Q: What is the target?

A: YhcF, a bacterial DNA-binding transcriptional regulator of the GntR family.

Q: Where does the binder sit, and what are the sequences?

A: The binder, a nanobody, covers two target helices, neighboring loops and the N-terminal segment. All structures and binding effects here are computed predictions rather than measurements.

Target: MKIEFDEKRPIYLQIMKAIKQEIATANLKKGDKLPSVREMAEILKVNPNTVQRAYQELEREQITYTQRGMGTFITNDVQKLKSLKKEMAIELVTFFVNEIKNLGFKTEEIIEIVKESLEREVK

Starting nanobody: QVQLVESGGGLVQAGGSLRLSCAASGFTSSSMIAAWYRQAPGKEREWVAAIFLSASLTKYADSVKGRFTISRDNAKNTVYLQMNSLKPEDTAVYYCYVYRGSAYWGQGTQVTVSA

Co-folded model of the target and the binder:
């Protein structure tokens, strides 16, 4: 499902979340180079200051690092990237559990539904 | 060698639809973001749409919002532009853009919308 930028929420947070999702799916790997602030701003047609803020926050979270004159890169810290992926998965599970509990399913029923769904995917 | 090849252009009447494809070759993955641009005769190249390839976060130019949809098939290394409700003003050469360590451009595909 495709998601458009929500103009009512900070754009830099949406850019950060999108980059984290690219990392979680291994479309961006450790050591990969991000576009420069200027390049990313041109690709997304957003203010460069917004991209700069997103990149600064990603670096503050130690998801990226900057090499002066070379650019911004995804961290080589494999444990940090593993933790990020787990954090994002927990958010998805939490949302799922809350929604399905609102439908009146008990814990054991939820577990069985998830188990059956996973078994169909594996086949 | 990284190569981007656009296809799907052609001649269509106003109100019609076209689906453009951009097939990428010469790299395995790590392309995180793609975009479409267009250039009408005598005009500067204009940004049309962009997509994060995993996050599926999209953005559109105001002139195409609601009519065009950017999408991707990561298994095929292909990005698409579905163009509906086409207008004569959409007539242009459409270029695919991908970032992977640097910018890569396709050679373009012609879209012509007749009145």
């Amino acid at each position: 499902m495709k998601i458009e930028f929500d103009e009512k929420r900070p754009i830099y947070l949406q850019i950060m979340k999108a980059i984290k999702q690219e990392i979680a799916t291994a479309n961006l790997k450790k050591g990969d180079k991000l576009p420069s602030v200027r390049e990313m701003a041109e690709i997304l047609k957003v203010n460069p200051n917004t991209v700069q803020r997103a990149y600064q926050e990603l670096e503050r979270e130690q998801i990226t690092y900057t090499q002066r004159g070379m650019g911004t890169f995804i961290t080589n810290d494999v444990q940090k990237l593993k933790s990020l992926k787990k954090e994002m998965a927990i958010e998805l599970v939490t949302f799922f559990v809350n929604e399905i509990k609102n439908l009146g399913f008990k814990t054991e029923e939820i577990i069985e539904i998830v188990k059956e769904s996973l078994e169909r995917e594996v086949k | 060698q990284v190569q981007l090849v656009e296809s799907g252009g052609g001649l269509v009447q106003a109100g019609g639809s076209l689906r453009l494809s951009c097939a990428a070759s010469g790299f395995t993955s790590s392309s995180m973001i793609a975009a479409w641009y267009r250039q009408a005769p005598g005009k500067e190249r204009e940004w049309v749409a962009a997509i994060f390839l995993s996050a599926s976060l999209t953005k559109y130019a105001d002139s195409v919002k609601g009519r065009f949809t950017i999408s991707r098939d990561n298994a095929k290394n292909t990005v698409y532009l579905q163009m509906n409700s086409l207008k004569p003003e959409d007539t242009a050469v459409y270029y695919c853009y991908v970032y992977r360590g640097s910018a890569y451009w396709g050679q373009g595909t012609q879209v012509t919308v007749s009145a």

Numbering is sequential along each chain, not an antibody scheme. Substitutions are always in the nanobody, and each variant is compared with the baseline, the best design so far.

Q: What does Y99K in CDR3 do?

A: Y99 rests against target L34 and P35. With lysine, the modelled interaction gets much weaker, and no reliable pose emerges. This nonpolar patch probably prefers a ring to a flexible, charged chain.

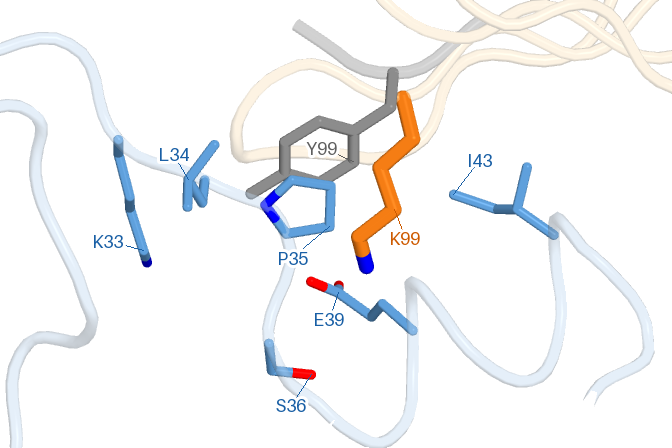
Y99K overlaid on the baseline pose near target L34 and P35, with the old side chain gray, the new orange and target residues blue. Only one of the repeated predictions is pictured each time, with dashes for its possible hydrogen bonds; the text follows the consensus of the predictions, so the two can differ.

Q: And Y99W with G101N, also in CDR3?

A: Y99 lies on target L34 and P35, while G101 grazes K33. The pair is predicted to bind better and becomes the baseline. W99 adds packing against target K33 and E39, and both new residues hydrogen-bond to the K33 backbone. The broader ring and the added bonds may each help.

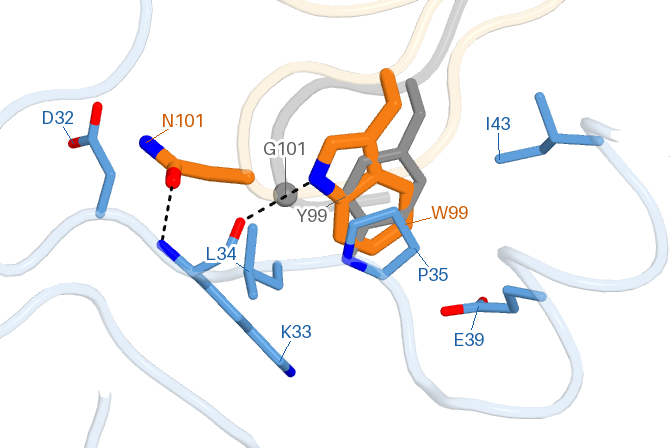
Y99W and G101N beside target K33, L34, P35 and E39.

Q: What about L57K and T58M in CDR2?

A: L57 touches target I3, E4, F5 and Q14; T58 touches K2 and hydrogen-bonds to the I3 backbone. The combination is computed to be highly unfavorable, with no dependable pose. Charge in a partly nonpolar spot or loss of threonine's hydroxyl could be responsible.

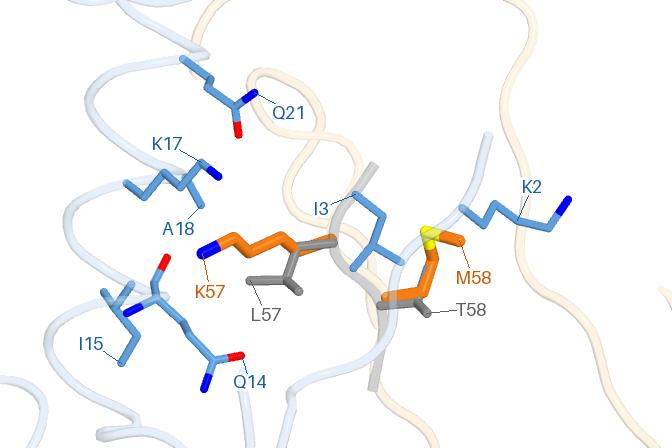
L57K and T58M overlaid on the baseline pose near target K2, I3 and Q14.

Q: How does I33Y in CDR1 fare alongside L57V?

A: I33 meets target I43 and L44, and L57 lies along I3 to F5 and Q14. This variant is predicted to bind far worse, and its placement is uncertain. Tyrosine may crowd the helix, or valine may fall short.

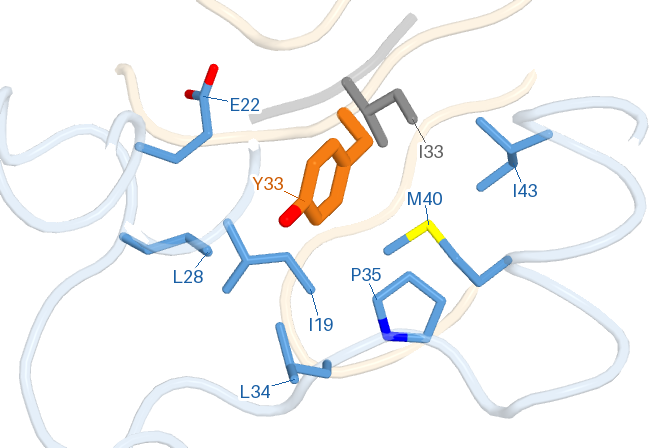
I33Y near target L34, M40 and I43.

Q: What happens with F52Y in CDR2 and R100Y in CDR3?

A: F52 nestles among target A18, E22, M40 and L44; R100 has no lasting contact. The pair is predicted to be severely damaging and yields no trustworthy pose. An added hydroxyl may fit poorly in that largely nonpolar pocket, though R100Y could contribute.

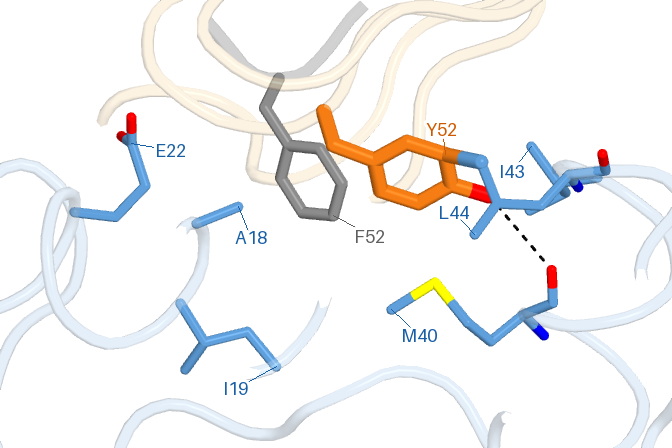
F52Y among target A18, E22, M40 and L44.

Q: And S54G in CDR2 with R100Q?

A: S54 touches target E22 and T25, hydrogen-bonding to T25, N27 and, through its backbone, E22. R100 has no stable partner. The modelled interaction gets stronger, so both substitutions join the baseline. G54 keeps only the E22 bond, and Q100 makes no persistent contact. These contacts don't explain the gain, though glycine might ease the loop's turn.

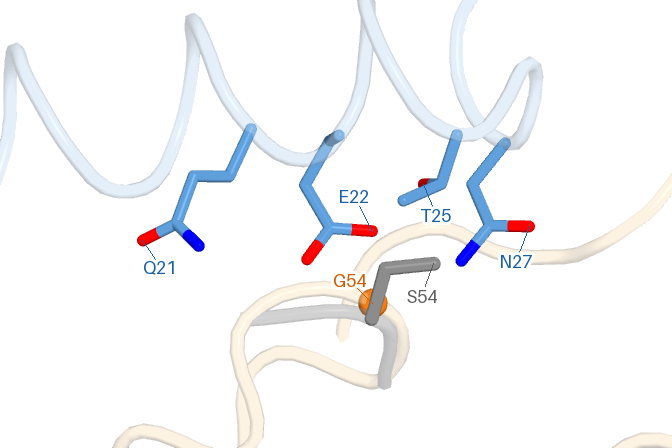
S54G beside target E22, T25 and N27.

Q: What comes of F52V with N101L?

A: F52 occupies the pocket by target A18 and L44; N101 touches D32 and bonds to the K33 backbone. Together they are computed to be very unfavorable, without a credible pose. Valine would likely underfill the pocket, and leucine's side chain cannot hydrogen-bond.

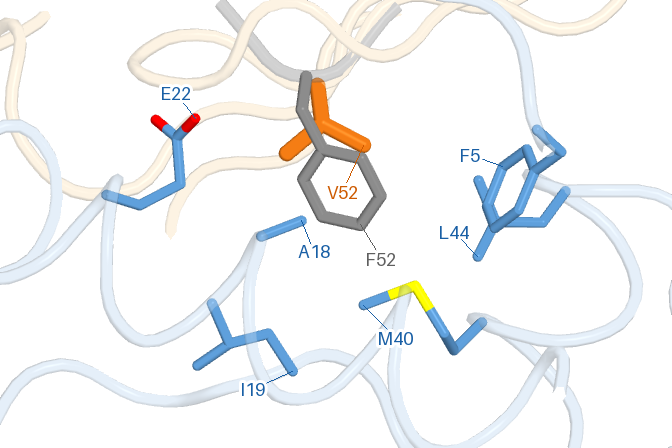
F52V overlaid on the baseline pose near target A18, M40 and L44.

Q: What about S30K in CDR1 with L57Y?

A: S30 touches target N27, and L57 touches I3, E4 and F5. Predicted binding is much worse. K30 still meets N27, and Y57 reaches target Q14, K17 and A18. Despite further new contacts, nanobody T58 loses a hydrogen bond to target I3, and nanobody T69 leaves K2. The ring may disturb pairing with the N-terminal segment, but K30 could share the blame.

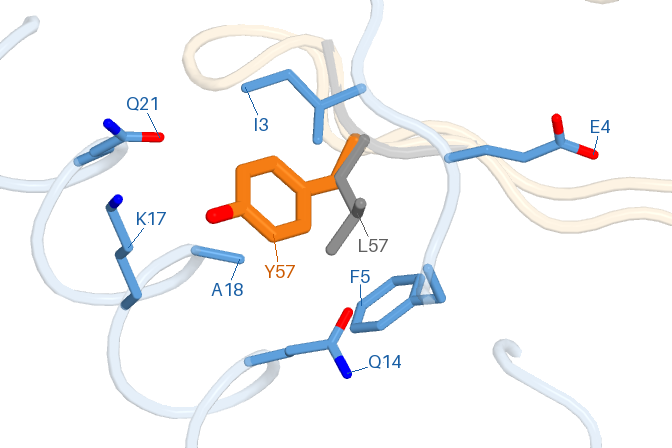
L57Y near target I3, F5, Q14, K17 and A18.

Q: What does K59Y in CDR2 do alone?

A: K59 lies against target F5 and V46 and hydrogen-bonds to the L44 and K45 backbone. The modelled interaction weakens sharply, leaving the pose unresolved. Lysine's amine probably suits the carbonyls exposed at this helix end in a way tyrosine cannot match.

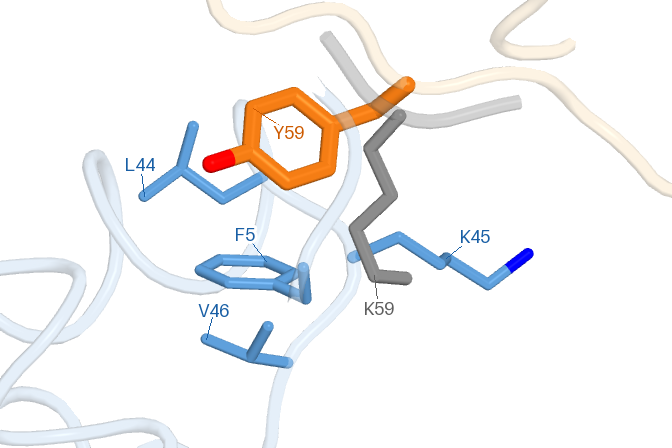
K59Y beside target F5, L44, K45 and V46.

Q: And L53Y in CDR2 with N101I?

A: L53 only brushes target E22 and N27, while N101 touches D32 and bonds to K33. The variant is predicted to bind far worse, with no convincing placement. Isoleucine lacks asparagine's hydrogen-bonding amide, and tyrosine's bulk may also matter.

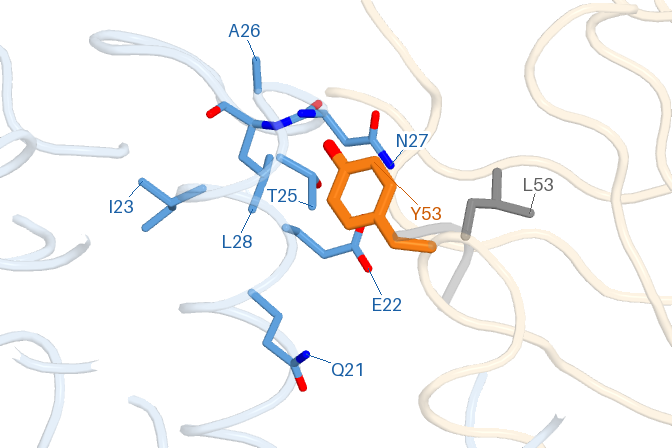
L53Y overlaid on the baseline pose near target E22, T25 and N27.

Q: How about K59M with N101W?

A: K59 bonds to the backbone of target L44 and K45, and N101 to that of K33. This pairing is computed to be strongly unfavorable. M59 touches target F5 and L44, and W101 touches K33 and F73, but those hydrogen bonds vanish, as does nanobody W99's bond to K33. Packing apparently cannot replace them.

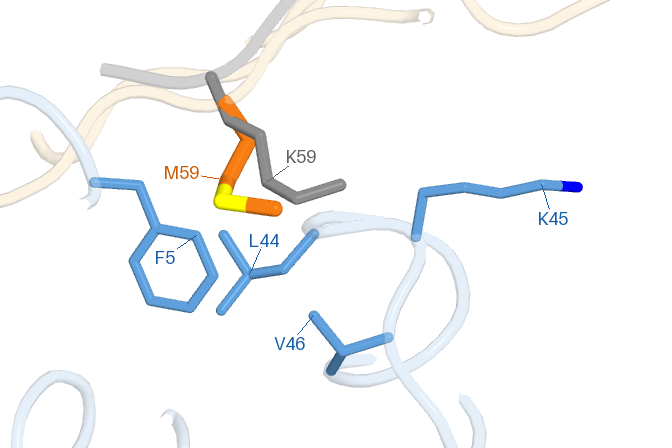
K59M beside target F5, L44, K45 and V46.

Q: And N101W by itself?

A: N101 sits by target D32, bonded to the K33 backbone. Tryptophan is predicted to be severely damaging even with nanobody K59 intact, and gives no reliable pose. Together with the leucine and isoleucine variants, this suggests a preference for a small polar side chain.

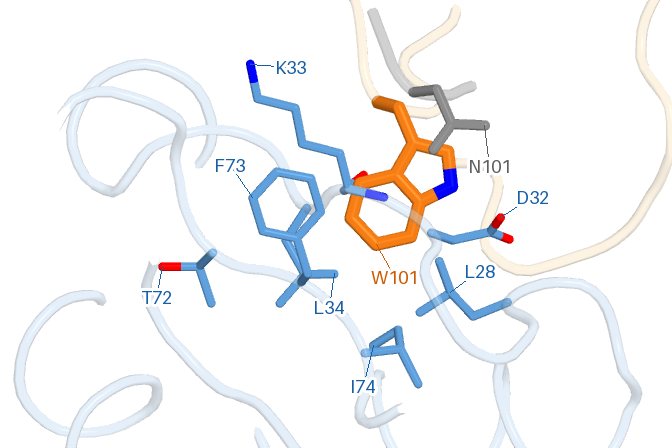
N101W overlaid on the baseline pose near target D32, K33 and F73.

Q: What does F52L do?

A: F52 contacts target A18, E22, M40 and L44. With leucine the modelled interaction gets far weaker, and the pose is uncertain. Being nonpolar seems insufficient; the pocket probably needs phenylalanine's size and flat shape.

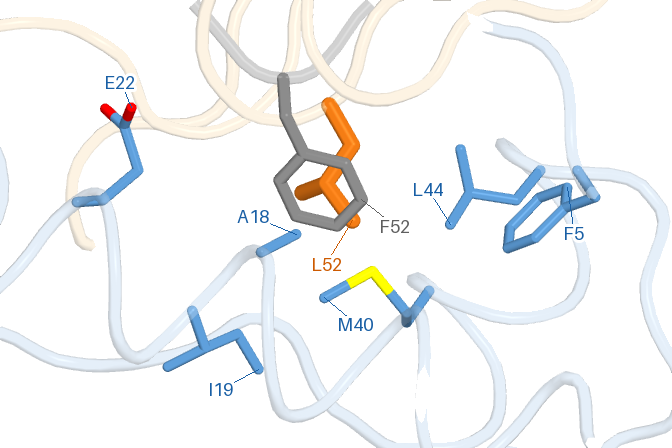
F52L among target A18, E22, M40 and L44.

Q: What about M32F in CDR1?

A: M32 lies against target E22, L28 and L34. Phenylalanine is predicted to be advantageous and enters the baseline. It keeps those contacts and adds target N27, P35 and M40, while nanobody I33 also gains M40. The ring likely fills this mostly nonpolar hollow more completely.

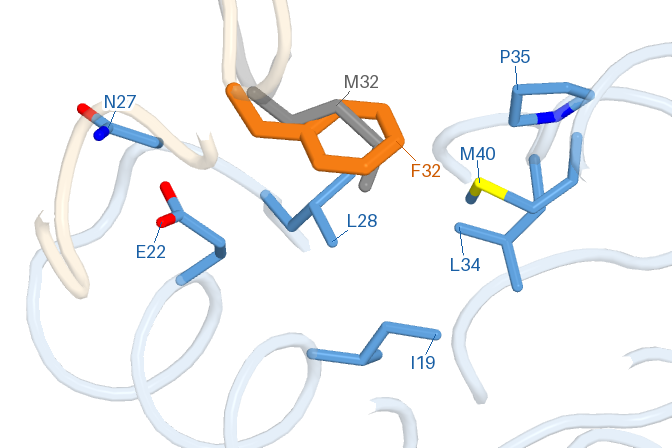
M32F among target E22, L28, L34, P35 and M40.

Q: And L57T with K59G?

A: L57 covers target I3, E4 and F5; K59 touches F5 and V46 and bonds to L44 and K45. The result is predicted to bind much worse. T57 retains only F5, and G59 holds no consistent contact. Shortening both probably strips away too much packing and hydrogen bonding.

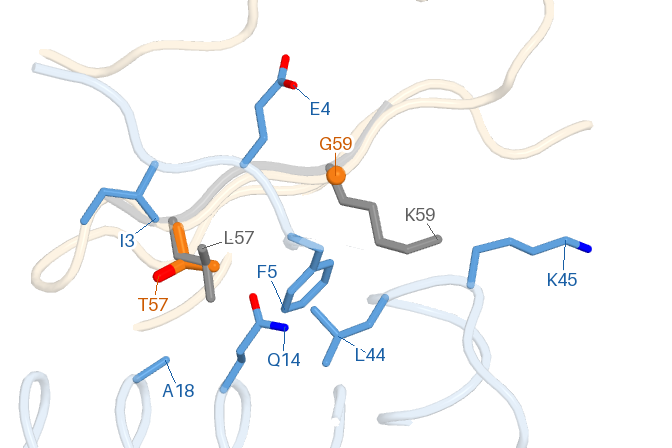
L57T and K59G near target I3, F5, L44 and K45.

Q: What happens when F52Y accompanies G54N?

A: F52 touches target A18, E22 and L44, and G54's backbone bonds to E22. The pair is computed to be highly unfavorable, with no dependable pose. Both F52Y variants fare badly, casting suspicion on the hydroxyl, although neither isolates it.

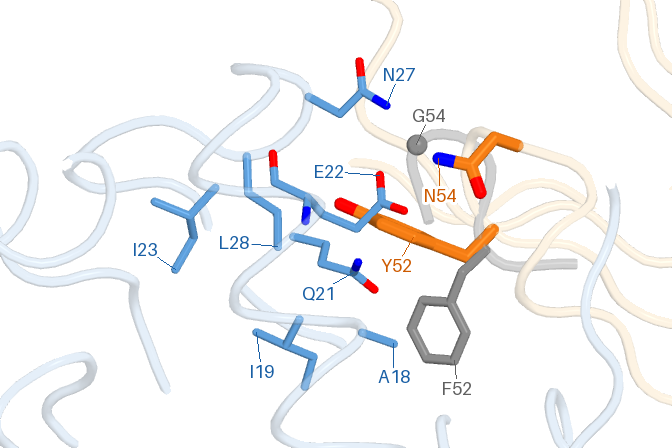
F52Y and G54N overlaid on the baseline pose near target A18, Q21 and E22.

Q: Which design is best overall?

A: The one carrying M32F, S54G, Y99W, R100Q and G101N. It is predicted to bind far better than the start, with a confidently modelled interface.

Final nanobody: QVQLVESGGGLVQAGGSLRLSCAASGFTSSSFIAAWYRQAPGKEREWVAAIFLGASLTKYADSVKGRFTISRDNAKNTVYLQMNSLKPEDTAVYYCYVWQNSAYWGQGTQVTVSA

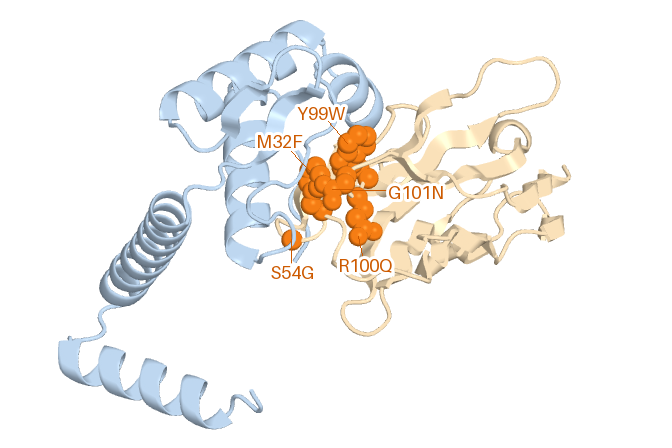
The final complex, with the target pale blue, the nanobody pale orange and side chains that differ from the start as orange spheres.

Q: What does this target want from a binder?

A: The predictions favor phenylalanine at nanobody positions 32 and 52, with isoleucine at 33, covering the nonpolar surface around target A18, L34, M40, I43 and L44. They favor lysine at 59 for the backbone of target L44 and K45, and tryptophan at 99 with asparagine at 101 for that of K33.

In CDR2, the preferred model has backbone bonds from nanobody 53 to 55 to target E22, and from 56 and 58 to the N-terminal segment. Keeping L57 and T58 looks prudent, although neither is changed alone; G54 and Q100 are likewise supported only as a pair.

The predictions argue against lysine at 99, large hydrophobic residues at 101, replacing F52 or K59, and trading backbone hydrogen bonds for extra packing.